User: The target is NAD(P)H-dependent FMN reductase from the Terrabacteria group.

Target sequence: MSKLNIGIILGSTRQGRLSPQVGEWVKKVADGRNDANYEIVDIVDYKLPFFGEADATEQAKAWNEKLFALDGFVFIAQEYNHSITGALKNAIDYAREAWNNKAAGIVSYGSVGGARAAEHLRGILGEVSVADVRVQVALSLFTDFENMSVFKPADLHLTNLNAMLDQVIAWSGALKTIR

Starting minibinder: SSFVERMNERIEVLRAEIAALAKEVGPDEERIVLMQDAADDLEEEMELNPGGDREDWKKRLRVIQNTAAEVREELNQ

Advisor: All structures and outcomes here are computed, with effects judged at the predicted interface rather than measured.

User: What would you expect Asp37Gln+Arg60Tyr in the binder to do to binding strength?

Advisor: Probably strengthen it greatly. Gln37 gives up aspartate's hydrogen bond to the backbone of target Asn81, but removes a negative charge near target Glu79. Tyr60, like arginine, rests against target Phe142, which an aromatic ring may suit better. Neither substitution can be credited alone. This design becomes the template for further changes.

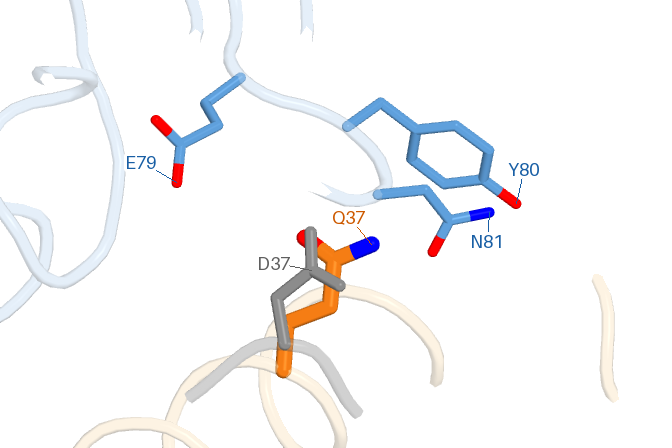
Asp37Gln beside target Glu79, Tyr80 and Asn81, with the old side chain gray, the new one orange and target residues blue. Here and below, any dashes link polar atoms that lie close in one sampled model; the text follows the consensus of the predictions, so the two can differ.

User: If Glu45Met+Glu70Met went in, would the complex be more or less stable?

Advisor: More stable, by prediction. Neither glutamate made much contact, whereas Met45 reaches target Phe142 and Met70 lies against target Asn147. Flexible, nonpolar side chains plausibly cover these surfaces better than charged ones. Both join the template.

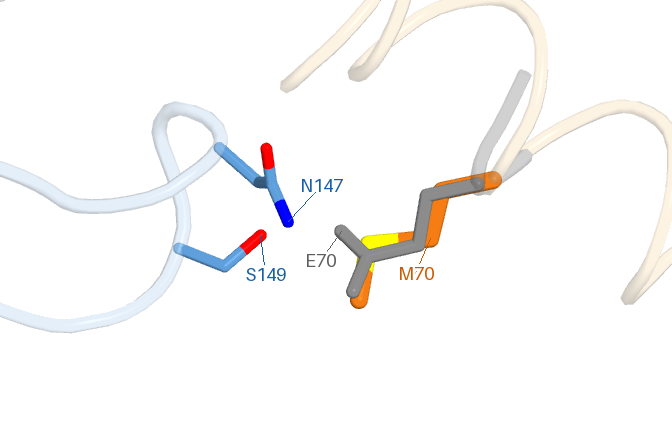
Glu70Met with target Asn147 and Ser149.

User: Would you expect Tyr60Val+Val63Tyr to destabilise the complex?

Advisor: Yes, it is likely destabilised severely. Tyr63 adds hydrogen bonds to the target backbone at Leu141, Phe145 and Met148, but Val60 loses target Thr143, and binder Met45 and Ile64 come away from target Phe142. Moving the bulky ring may disrupt the fit around that phenylalanine. The template stays.

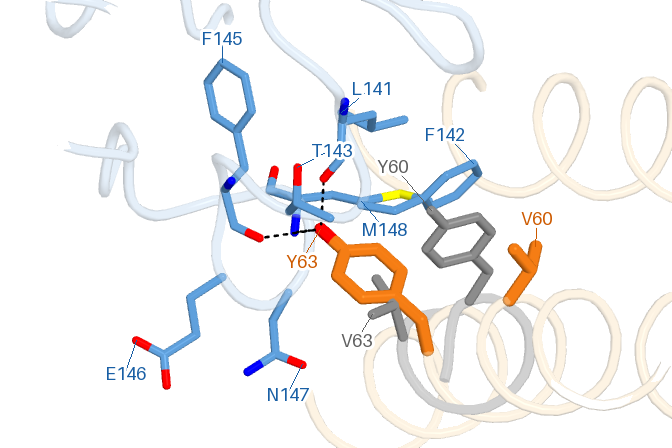
Val63Tyr and Tyr60Val with target Leu141, Phe142, Thr143, Phe145 and Met148.

User: Would Arg31Ser+Ala38Thr hurt the binder's grip?

Advisor: Yes, predicted binding is much weaker, and the binder cannot be placed reliably. In the template, Arg31 only grazes target Met148 and Ser149, while Ala38 sits against target Phe142. A branched threonine might not fit there, though that is only a guess without a dependable structure.

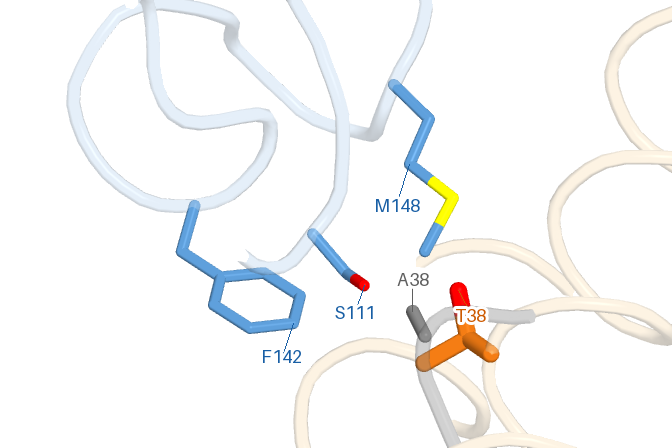
Ala38Thr with target Ser111, Phe142 and Met148.

User: What should Val25Leu+Gln37Asp+Thr67Val do to binding?

Advisor: Probably weaken it greatly. Binder loop position 25 stays clear of the target. Asp37 returns a negative charge near target Glu79 without recovering its Asn81 hydrogen bond. Val67 still touches target Asn147 and Met148, but lacks the hydroxyl that bonded to the Asn147 backbone.

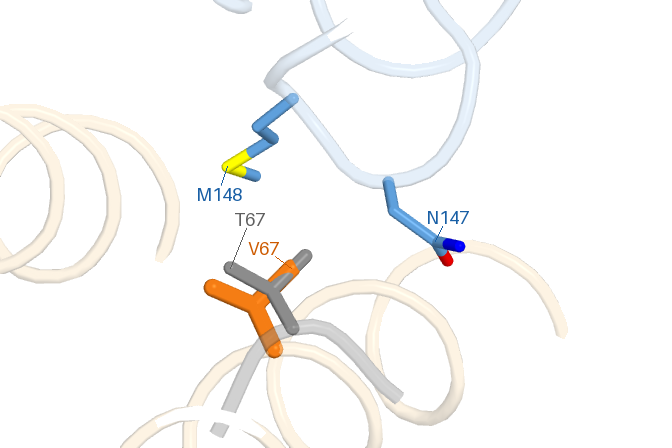
Thr67Val with target Asn147 and Met148.

User: With Gln37Glu+Met70Glu, is the complex more or less stable?

Advisor: Less stable, as modelled. Glu37 hydrogen-bonds to the backbone of target Asn81, and Glu70 to target Ser149. These bonds may not repay the cost of placing an acid near target Glu79 and losing methionine's contact with target Asn147.

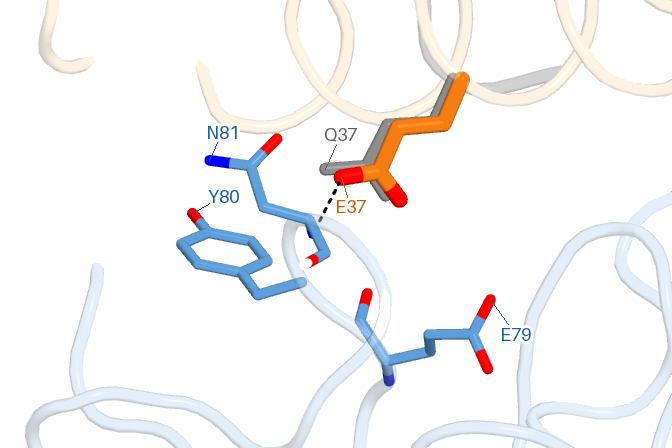
Gln37Glu with target Glu79, Tyr80 and Asn81.

User: Would Met45Glu+Asn66Asp+Thr67Val destabilise the complex?

Advisor: Yes, that is the prediction. Glu45 loses methionine's contact with target Phe142, and Val67 again forfeits the hydrogen bond to target Asn147. Position 66 only skims Asn147 either way, so the other substitutions are the likelier causes.

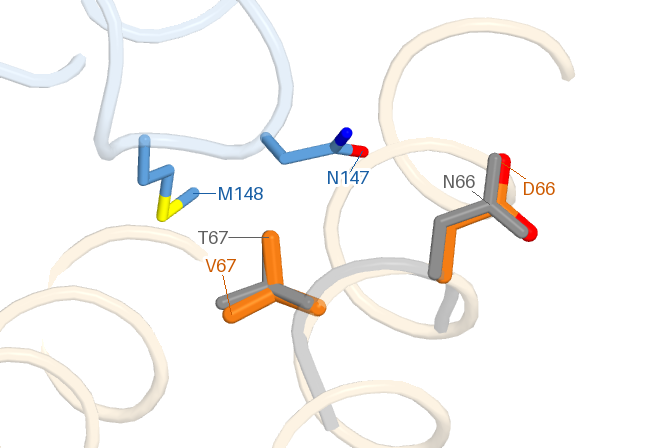
Thr67Val and Asn66Asp with target Asn147 and Met148.

User: Does Leu34Tyr+Met70Asp hurt the grip?

Advisor: Yes, it is expected to weaken binding. Tyr34 keeps leucine's contacts with target Leu141 and Met148, reaches target Leu18 and hydrogen-bonds to target Gln78, so its contacts do not explain the decline. Asp70 trades methionine's packing against target Asn147 for a hydrogen bond, possibly a poor exchange because a charged group must shed water to make it.

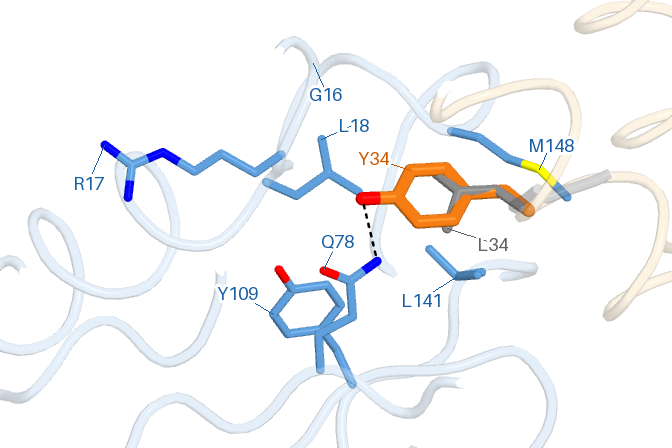
Leu34Tyr with target Leu18, Gln78, Leu141 and Met148.

User: What effect, if any, would you expect from Val25Pro+Pro27Ala+Asp56Leu?

Advisor: Probably stronger binding. None of the new residues holds a steady target contact, and position 27 loses a backbone hydrogen bond to target Arg14. However, binder Arg31 now lies against target Gly16 and hydrogen-bonds to the backbones of Gly16 and Met148. The effect seems indirect, perhaps through reshaping the binder loop before the second helix. All three substitutions enter the template.

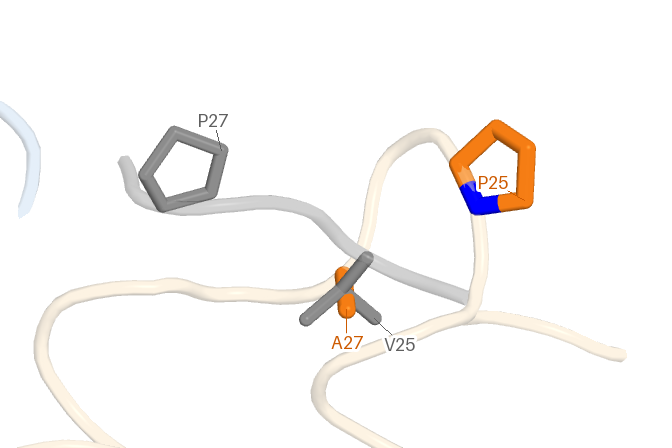
Pro27Ala and Val25Pro, with the old binder laid onto the new pose and no target residue close enough to draw.

User: On that template, would Gln37Asp+Thr67Val make the complex more or less stable?

Advisor: Much less stable in the prediction. Again an acid sits near target Glu79, and the hydrogen bond to target Asn147 disappears. Binder Leu34 also loses target Leu141, and binder Val63 loses target Met148. A new salt bridge from binder Glu29 to target Arg14 apparently cannot compensate.

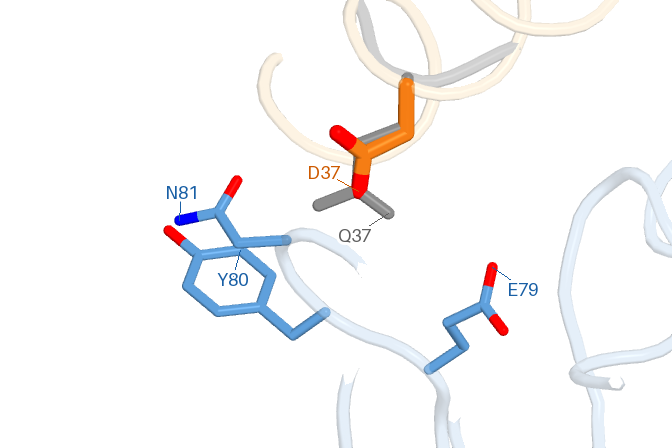
Gln37Asp with target Glu79, Tyr80 and Asn81.

User: Would you expect Leu34Lys+Asn66Thr to destabilise it?

Advisor: Yes, likely by a wide margin, and no trustworthy bound arrangement emerges. Asn66 has little contact to lose, whereas Leu34 nestles against target Leu141 and Met148. Putting a charge into that greasy patch is the more plausible cause.

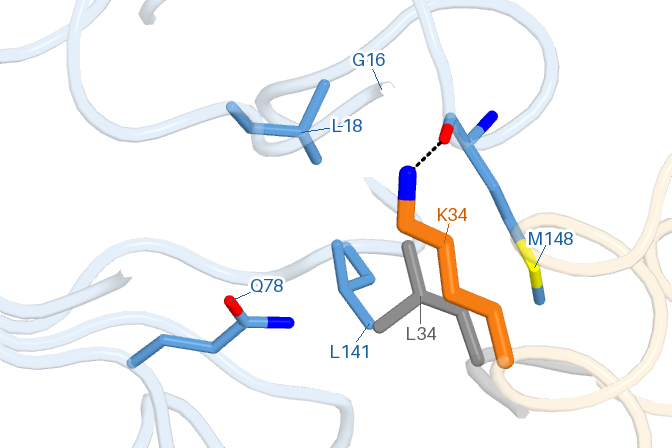
Leu34Lys with target Leu18, Gln78, Leu141 and Met148.

User: Would Gln37Gly+Met45Ala+Tyr60Trp hurt the grip?

Advisor: Yes, modelled binding weakens sharply. Gly37 gives up glutamine's light contacts with target Glu79, Tyr80 and Asn81, and may loosen the binder's helix. Ala45 no longer reaches target Phe142. Trp60 still does, so its share in the loss is unclear.

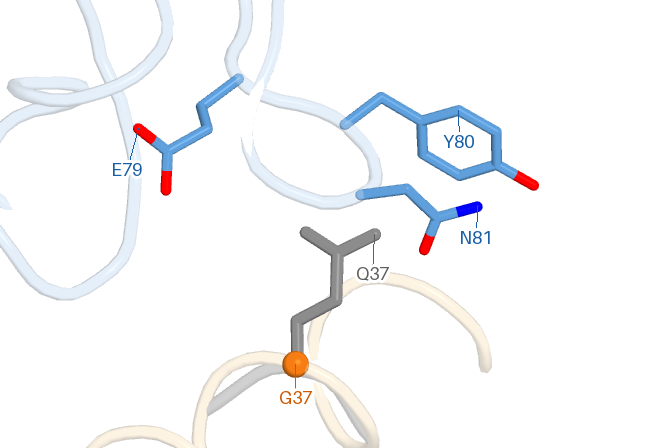
Gln37Gly with target Glu79, Tyr80 and Asn81.

User: What do you expect Arg31Tyr+Thr67Ser to do to binding strength?

Advisor: Probably reduce it substantially. Tyr31 touches target Arg14 and hydrogen-bonds to the target backbone at Asn147 and Met148, but abandons Gly16. Ser67 keeps threonine's hydrogen bond yet, lacking the methyl group, loses its packing with Asn147. Binder Leu34 also leaves target Leu141 and Met148, which may outweigh new polar contacts elsewhere.

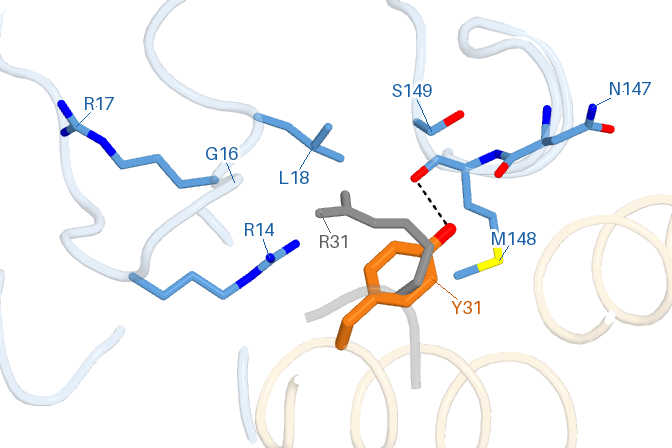
Arg31Tyr with target Arg14, Gly16, Asn147 and Met148.

User: If Leu34Gln+Ile64Met+Asn66Gln went in, would stability rise or fall?

Advisor: It is predicted to fall. Gln34 keeps target Leu141 but loses Met148, as does binder Arg31, suggesting that a polar amide fits here less well than leucine. Met64 preserves isoleucine's contact with target Phe142, and position 66 remains peripheral.

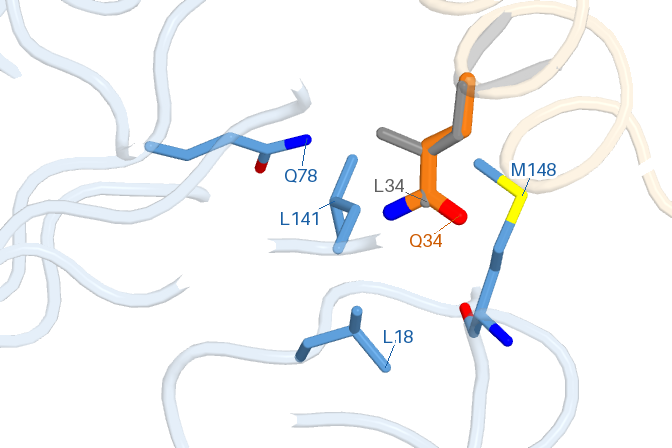
Leu34Gln with target Leu18, Gln78, Leu141 and Met148.

User: Would Glu29Ala+Leu34Asn+Gln37Met destabilise the complex?

Advisor: Yes, it is likely destabilised. Position 29 only brushes target Arg14 before and after, and Met37 settles against target Tyr80. Asn34 gains a hydrogen bond to target Gln78 but lets go of Met148. That echoes Gln34, although the substitutions cannot be separated.

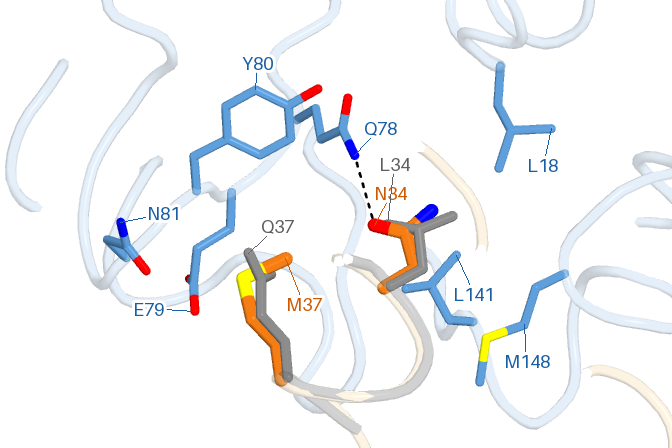
Leu34Asn and Gln37Met with target Gln78, Tyr80, Leu141 and Met148.

User: Which design is best overall?

Advisor: The template carrying Val25Pro+Pro27Ala+Asp37Gln+Glu45Met+Asp56Leu+Arg60Tyr+Glu70Met. It is predicted to bind far better than the start, with a confidently modelled interface.

Final sequence: SSFVERMNERIEVLRAEIAALAKEPGADEERIVLMQQAADDLEEMMELNPGGDRELWKKYLRVIQNTAAMVREELNQ

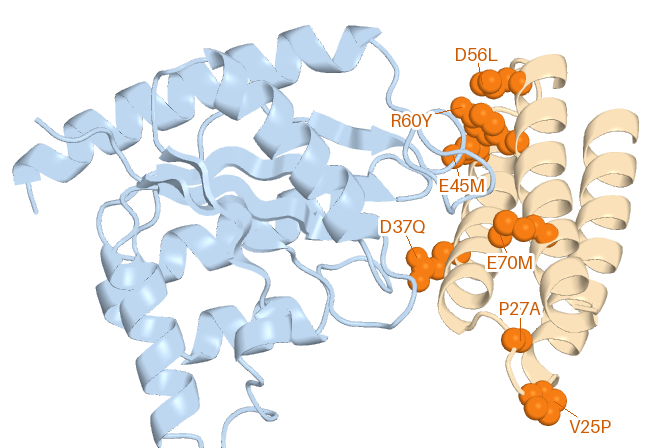
The final complex, with the target pale blue, the binder pale orange and side chains that differ from the start as orange spheres.

User: What does this target want from a binder?

Advisor: The predictions favor a nonpolar cradle for target Phe142, built from the binder's second and third helices: small Ala38, flexible Met45, aromatic Tyr60, and Val63 and Ile64. Beside it, binder Leu34 covers target Leu141 and Met148, and Met70 lies along target Asn147 and Ser149.

Polar anchors surround this core. Binder Thr67 offers target Asn147 both a hydroxyl and a methyl, while Arg31 links the target backbone at Gly16 and Met148. Binder Glu30 and Asp41 form salt bridges with target Arg14 and Arg116 respectively, though neither is varied here. At binder position 37, near target Glu79, neutral glutamine features in the best design.

Because substitutions come in groups, the cautions are inferences. The predictions argue against acids at binder positions 37, 45 and 70, polar or charged replacements for Leu34, extra bulk at 38 or 63, and replacing Arg31 or Thr67. They generally favor keeping the nonpolar fit over trading it for another hydrogen bond.